# Nanobody replacements at a helical face of Eikenella ZapA

The target, cell division protein ZapA from Eikenella (possibly one domain of it): MDSIDIFIDSYLDISFRAMTREGITDDDCDNLINSLSVVKGEYQDKDCIPKKLVNVFIDMLLYLWHCLEQQENIYNNIEQANKLKYLVNQLQYIASSMTAS

The starting nanobody, numbered sequentially along its chain: QVQLVESGGGLVQAGGSLRLSCAASGRTDSINVIGWFRQAPGKEREIVGAINWRSGSTYYADSVRGRVTISRDYAQNTVYLQMNSLKPEDTAVYYCAALEYGRFFNLEGLREYAYWGQGTQVTVSS

Predicted structure:
């Protein structure tokens, strides 16, 4: 499994759980952030990004923000909402740094 | 190519229980999520819940919260929808649907699901 497949697999599982009452853990956040950082490291010197990663980036931040709103406004789980806010901010930073050059 | 076949529908008394099955075949390694949907007469098709195929994590719509359980038998490529405390308003055709691995999606969005079963009728009598 290449690093992008590892990131996408982690993202799909974690984003699924972020929408549920069960939510996500700090380890989930760390693992997802780490997996994208690995991808960034591999693509740092390349002037291209594979379509499958772009496809995830198109919806990722909006979807996770909707999950944040669900946790805060429907489930009244402020701890989860704060966890998701941190996750969104970290993923945005990494993805932006990969695509800005 | 994924094929999905629902079974287990039927007539049940209000307050009763029913278990639906969704058997998946074909390229099942391409499945990310199995969703359960329902469509009552004259209404739009709506999500009941979903399960992440590989992890087993579940999601439930508020309209059925606390009354349904989704589970999977990964070895048998089958997902189950256990429905309890059934009400007449649960009367609908129930569908399972599959989201493909590697695509981001809206769990509730019908257009995101590439493969659909034929549906199974659930009728809850009072």
């Amino acid at each position: 499994m290449d690093s992008i497949d590892i990131f996408i697999d982690s993202y799909l599982d974690i984003s699924f759980r972020a929408m549920t009452r069960e939510g996500i853990t700090d380890d989930d956040c760390d693992n997802l952030i780490n997996s994208l950082s690995v991808v960034k490291g591999e693509y740092q010197d390349k002037d291209c990004i594979p379509k499958k990663l772009v496809n995830v980036f198109i919806d990722m931040l909006l979807y996770l923000w909707h999950c944040l709103e669900q946790q805060e406004n429907i489930y009244n789980n402020i701890e989860q909402a704060n966890k998701l806010k941190y996750l969104v901010n970290q993923l945005q930073y990494i993805a932006s740094s990969m695509t800005a050059s | 190519q994924v094929q999905l076949v629902e079974s287990g529908g039927g007539l049940v008394q209000a307050g009763g229980s029913l278990r639906l099955s969704c058997a998946a075949s074909g390229r099942t390694d391409s499945i990310n999520v199995i969703g359960w949907f329902r469509q009552a007469p004259g209404k739009e098709r709506e999500i009941v819940g979903a399960i992440n195929w590989r992890s087993g994590s579940t999601y439930y719509a508020d309209s059925v919260r606390g009354r349904v359980t989704i589970s999977r038998d990964y070895a048998q490529n089958t997902v189950y929808l256990q429905m309890n405390s059934l009400k007449p308003e649960d009367t609908a055709v129930y569908y399972c649907a599959a989201l493909e691995y590697g695509r981001f999606f809206n769990l509730e969005g019908l257009r995101e699901y590439a493969y659909w079963g034929q549906g199974t009728q659930v009728t809850v009598s009072s």

The site was a largely helical face of ZapA, with hydrophobic Leu12 and Phe16 near acidic Asp9, Asp13 and Asp59. All three nanobody CDR loops touched it. Every structure and binding effect described here was computed, and none was measured.

## 1. Ser57

Changing serine 57 to isoleucine in CDR2 was predicted to destabilize the complex. The serine had rested against ZapA's Phe16 and Arg17. Isoleucine is bulkier and lacks a hydroxyl, but the mutant had no reliable pose to show whether either mattered.

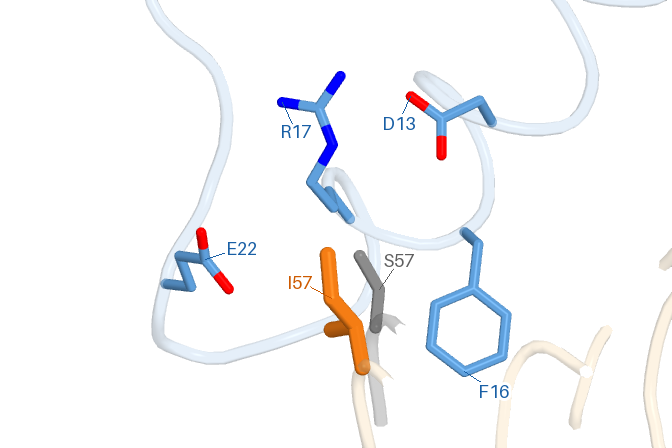
Serine 57 to isoleucine near ZapA's Asp13, Phe16 and Arg17, with the old side chain gray, the new one orange and target residues blue. Only one of the repeated predictions is pictured each time, with dashes for its possible hydrogen bonds; the text follows the consensus of the predictions, so the two can differ.

## 2. Ser57 and Gly102

Serine 57 to arginine, with glycine 102 to aspartate in CDR3, was also predicted to destabilize the complex. The arginine might have repelled ZapA's Arg17, while the glycine, which had grazed target Leu12 and Asn55, gave way to a charged, less flexible residue. The binding mode was uncertain.

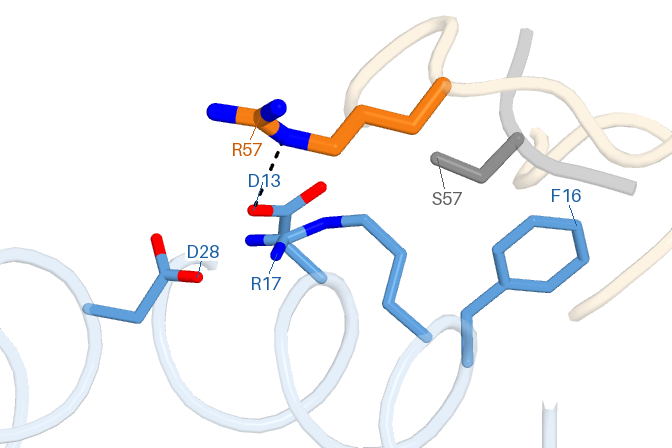
Serine 57 to arginine near target Asp13, Phe16 and Arg17.

## 3. Ser57 and Tyr101

Pairing serine 57 to arginine with tyrosine 101 to leucine gave predicted destabilization, again without a dependable pose. The CDR3 tyrosine had lain against ZapA's Leu12. The arginine shared with mutant 2 was a suspect, though it was never tested alone.

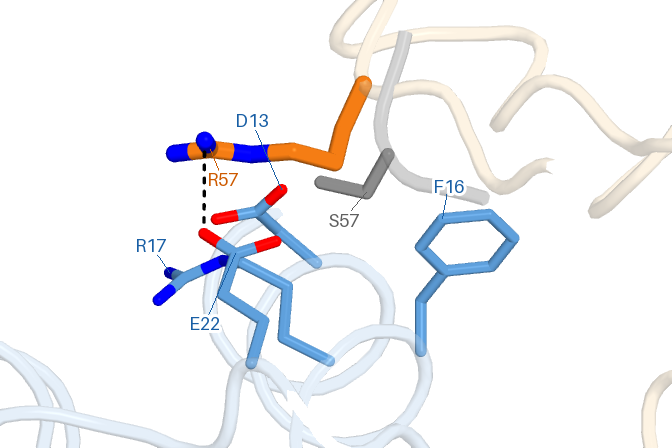
Serine 57 to arginine beside target Phe16, Arg17 and Glu22.

## 4. Asn32 and Val33

In CDR1, asparagine 32 to aspartate plus valine 33 to glutamate was predicted to destabilize the complex. The original residues had touched ZapA's Leu12 and Phe16, respectively. No convincing pose emerged, but burying carboxylates against hydrophobic side chains is usually costly.

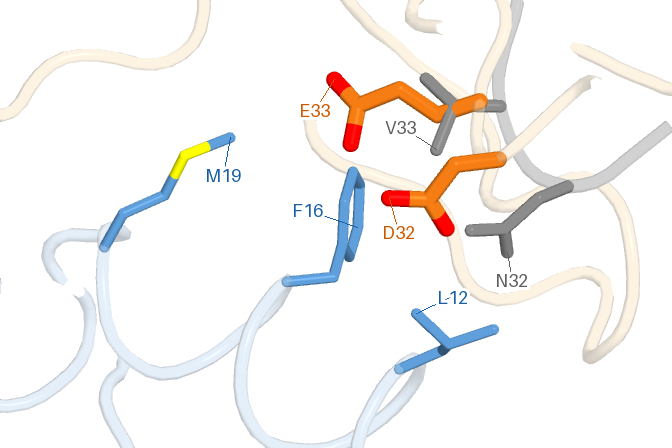
Asparagine 32 to aspartate and valine 33 to glutamate near target Leu12, Phe16 and Met19.

## 5. Asn52 and Tyr59

Asparagine 52 to isoleucine and tyrosine 59 to methionine together lowered the predicted stability. Both CDR2 residues had contacted ZapA's Phe16, and the tyrosine also covered Met19 and Thr20. Shape may have mattered more than hydrophobicity, though the mutant could not be placed reliably.

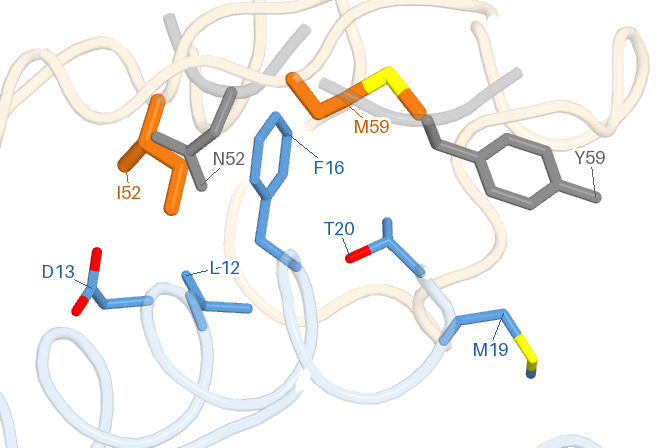
Asparagine 52 to isoleucine and tyrosine 59 to methionine near target Asp13, Phe16 and Met19.

## 6. Ser55 and Tyr59

With serine 55 to threonine and tyrosine 59 to lysine, the complex was predicted to be less stable. The serine had hydrogen bonded to ZapA's Asp13, which threonine could also do in principle. Losing the ring beside target Phe16 seemed the likelier problem, but the pose was unresolved, and the starting design remained the best so far.

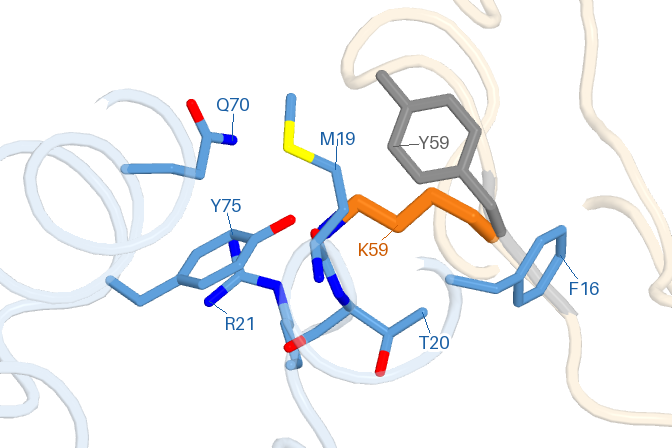
Tyrosine 59 to lysine, laid onto the earlier pose, near target Phe16, Met19 and Thr20.

## 7. Asn106

Asparagine 106 to phenylalanine in CDR3 was predicted to stabilize the complex greatly. The asparagine had made no lasting contact, whereas the ring settled against ZapA's Tyr63 and His66, plausibly burying more surface. Nanobody Phe104 also reached target Leu12 and Glu108 hydrogen bonded to target His66, although the bond from Ser55 to target Asp13 was lost. This became the best design so far.

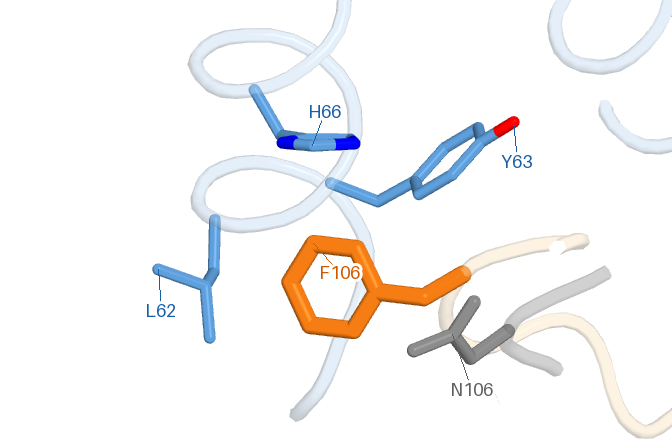
Asparagine 106 to phenylalanine beside target Leu62, Tyr63 and His66.

## 8. Ser57 and Phe105

Serine 57 to threonine, combined with phenylalanine 105 to arginine, was predicted to stabilize the complex further. Threonine kept the contact with ZapA's Phe16 and added a hydrogen bond to Asp13. In CDR3, packing against target Asp59 and Leu62 became a salt bridge to Asp59. Either match to an acidic residue could have helped, and both replacements were carried forward.

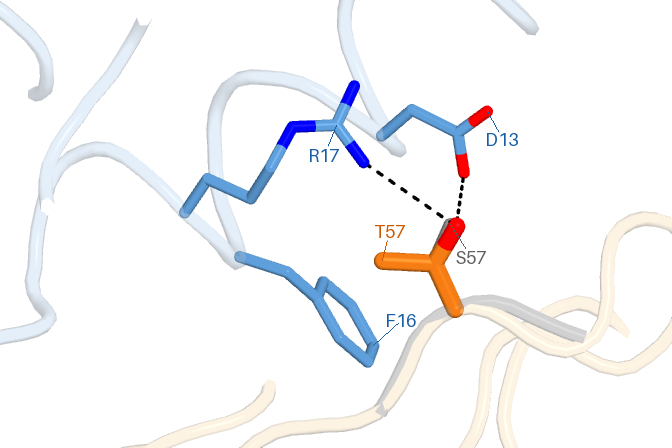
Serine 57 to threonine near target Asp13, Phe16 and Arg17, with the old binder laid onto the new pose.

## 9. Ile51

Isoleucine 51 to aspartate left the predicted stability essentially unchanged. This CDR2 residue had only brushed ZapA's Phe16, and the aspartate made no persistent contact. Nanobody Tyr101 gained contacts while Val33 and Asn52 lost some, perhaps an even trade. The replacement was not kept.

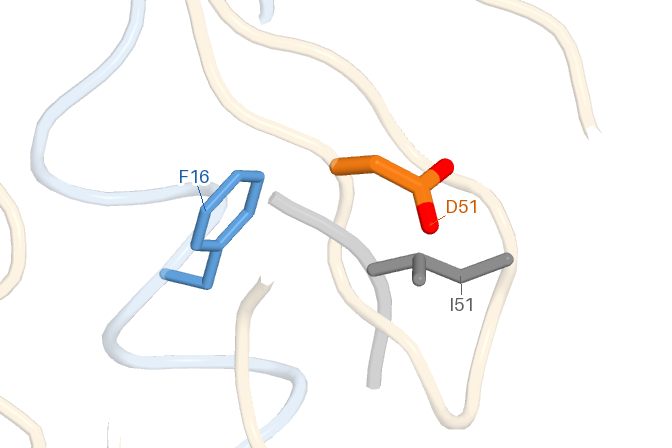
Isoleucine 51 to aspartate near target Phe16.

## 10. Asn32 and Arg105

Strong destabilization was predicted for asparagine 32 to valine with arginine 105 to tyrosine. Valine sat more closely against ZapA's Leu12, but tyrosine merely packed against Asp59 and Leu62. The lost salt bridge to target Asp59 may have contributed, as may lost contacts with target Thr20 and Arg21.

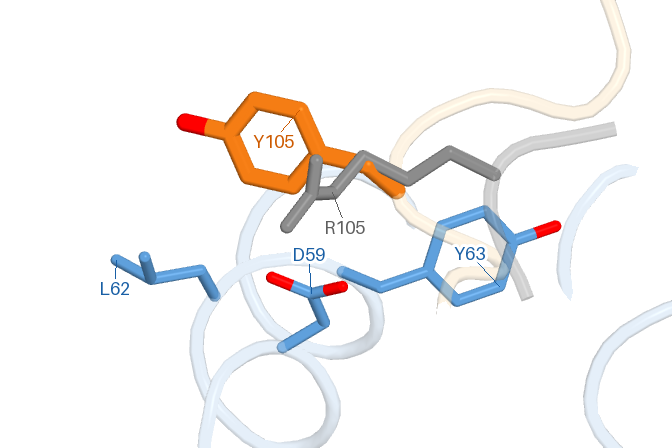
Arginine 105 to tyrosine near target Asp59, Leu62 and Tyr63, with the old binder laid onto the new pose.

## 11. Ile51 and Phe106

Isoleucine 51 to leucine plus phenylalanine 106 to proline was predicted to destabilize the complex. Leucine, like isoleucine, hardly reached ZapA's Phe16. In the best design so far, Phe106 lay against target Ser15 and Phe16, and proline retained only the latter. Contacts shifted elsewhere too, leaving no clear cause.

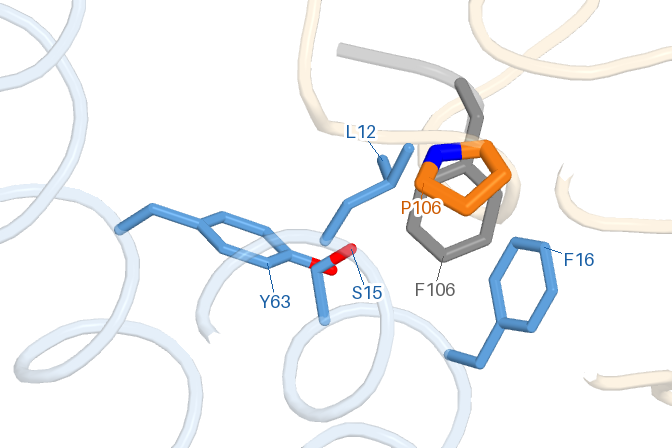
Phenylalanine 106 to proline near target Leu12, Ser15 and Phe16.

## 12. Ala50 and Ser55

Alanine 50 to arginine with serine 55 to aspartate sharply reduced the predicted stability. The small CDR2 alanine had sat against ZapA's Phe16, and the serine hydrogen bonded to Asp13 in this background. Crowding at the ring and repulsion between aspartates were both plausible, with no trustworthy pose to decide between them.

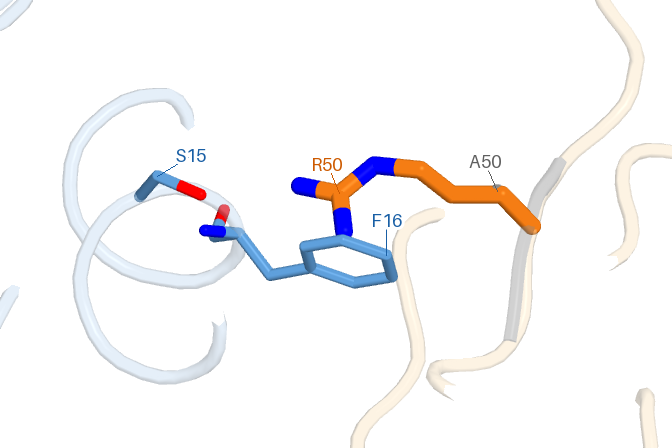
Alanine 50 to arginine, laid onto the earlier pose, near target Ser15 and Phe16.

## 13. Val33 and Arg105

Valine 33 to isoleucine and arginine 105 to isoleucine were together predicted to destabilize the complex severely. The valine had fitted against ZapA's Leu12 and Phe16, where extra bulk might not be tolerated. The pose was uncertain, but isoleucine could not have replaced the salt bridge to target Asp59.

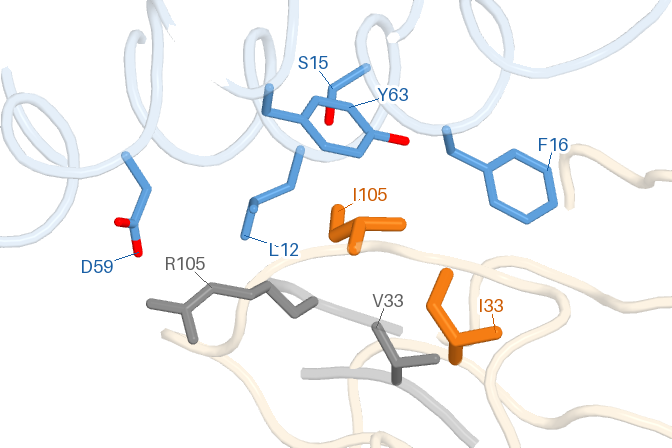
Valine 33 to isoleucine and arginine 105 to isoleucine near target Leu12, Phe16 and Asp59.

## 14. Thr57 and Phe106

Threonine 57 to phenylalanine with phenylalanine 106 to proline was predicted to stabilize the complex. Position 57 gave up its hydrogen bond to ZapA's Asp13 but spread across Phe16, Arg17, Thr20 and Glu22. Proline touched target Phe16, while nanobody Leu99 and Phe104 gained contact with target Leu12. Since proline also appeared in mutant 11, the new ring was the likelier benefit, though it was not isolated. Both replacements entered the best design so far.

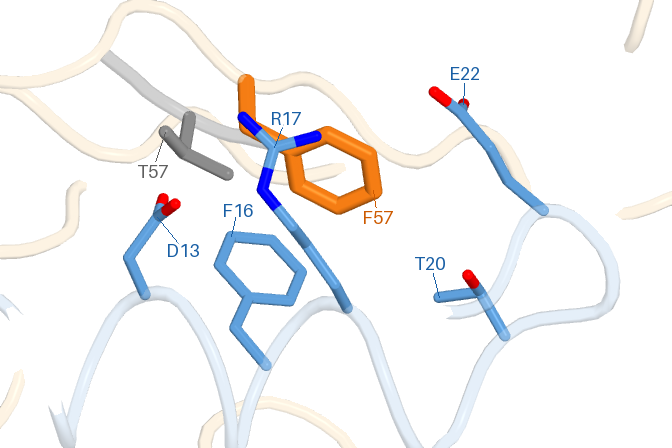
Threonine 57 to phenylalanine beside target Phe16, Arg17, Thr20 and Glu22.

## 15. Phe104

On its own, phenylalanine 104 to glutamine caused a large predicted destabilization. The CDR3 ring had nestled among ZapA's Ile8, Tyr11, Leu12, Val56 and Asp59. Glutamine kept only the Tyr11 contact and the backbone hydrogen bond to target Ser15, suggesting that this mostly hydrophobic hollow needed filling.

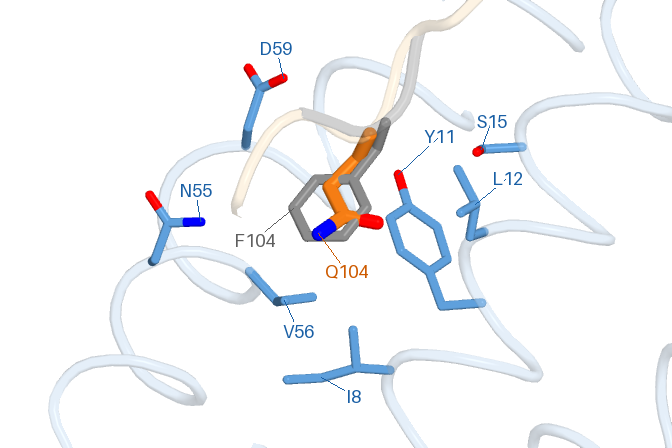
Phenylalanine 104 to glutamine among target Ile8, Tyr11, Leu12 and Val56.

## 16. Phe104 and Pro106

Phenylalanine 104 to alanine plus proline 106 to phenylalanine was predicted to destabilize the complex heavily. The pose shifted, leaving alanine against ZapA's Tyr11 and Tyr63 without the backbone bond to Ser15. Position 106 moved from target Phe16 to Tyr63 and His66, which apparently could not offset the vacated hollow.

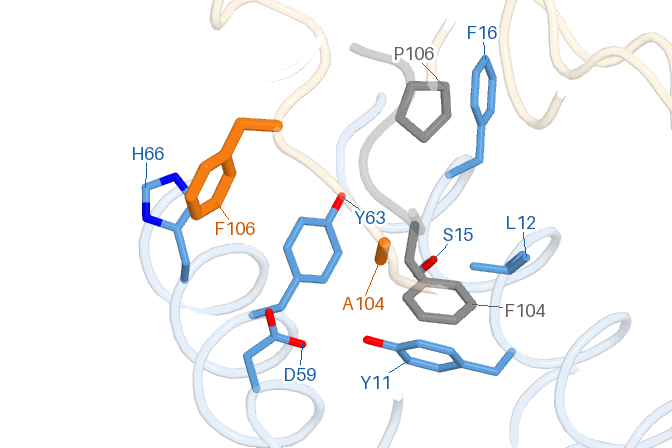
Phenylalanine 104 to alanine and proline 106 to phenylalanine near target Tyr11, Tyr63 and His66.

## 17. Ala50 and Tyr59

For alanine 50 to serine with tyrosine 59 to aspartate, the predicted destabilization was large. Both original residues had bordered ZapA's Phe16, with the tyrosine also touching Thr20. Polar replacements probably suited that ring poorly, although no credible pose was obtained.

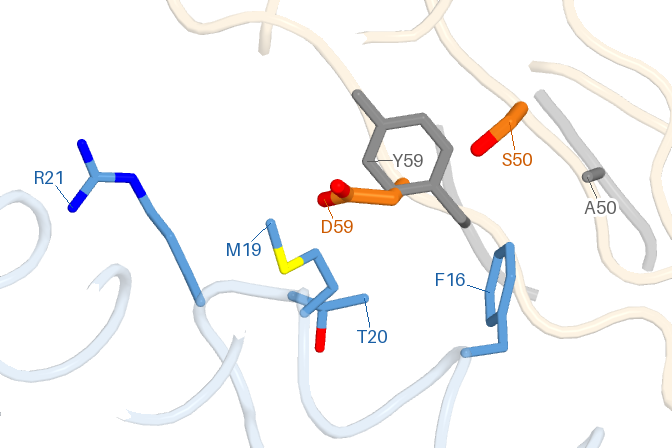
Alanine 50 to serine and tyrosine 59 to aspartate near target Phe16, Met19 and Thr20.

## What the predictions favored

Mutant 14 was the best overall, carrying serine 57 to phenylalanine, phenylalanine 105 to arginine and asparagine 106 to proline. Its complex was confidently modelled and predicted to be far more stable than the starting one.

Its sequence: QVQLVESGGGLVQAGGSLRLSCAASGRTDSINVIGWFRQAPGKEREIVGAINWRSGFTYYADSVRGRVTISRDYAQNTVYLQMNSLKPEDTAVYYCAALEYGRFRPLEGLREYAYWGQGTQVTVSS

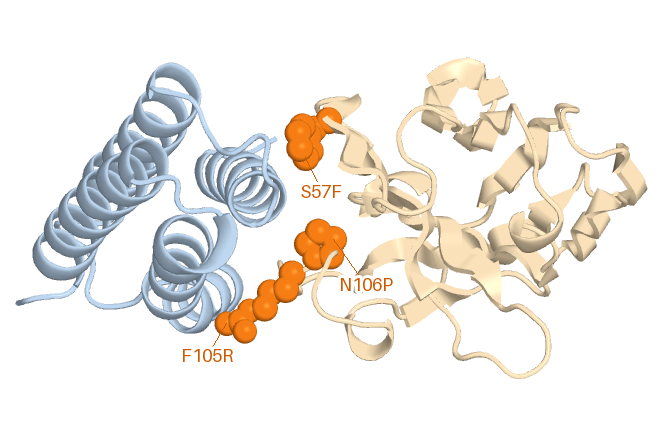
The final complex, with ZapA pale blue, the nanobody pale orange and side chains that differ from the start as orange spheres.

The predictions favored covering ZapA's Leu12 and Phe16 with close-fitting, uncharged side chains. The clearest requirement was a large hydrophobic residue at nanobody position 104, filling the hollow beside target Ile8, Tyr11 and Val56. Around target Phe16, the favored arrangement had small Val33 and Ala50, aromatic Phe57 and Tyr59, and nonpolar Pro106 and Leu107, though the evidence came mostly from paired replacements.

At the acidic edges, the favored design paired nanobody Arg105 with target Asp59 and Arg54 with target Asp9, while its Asn52 and Ser55 hydrogen bonded to target Asp13. The predictions argued against shrinking Phe104 or making it polar and, more tentatively, against removing Arg105, replacing Tyr59, or putting charges against ZapA's Leu12 and Phe16.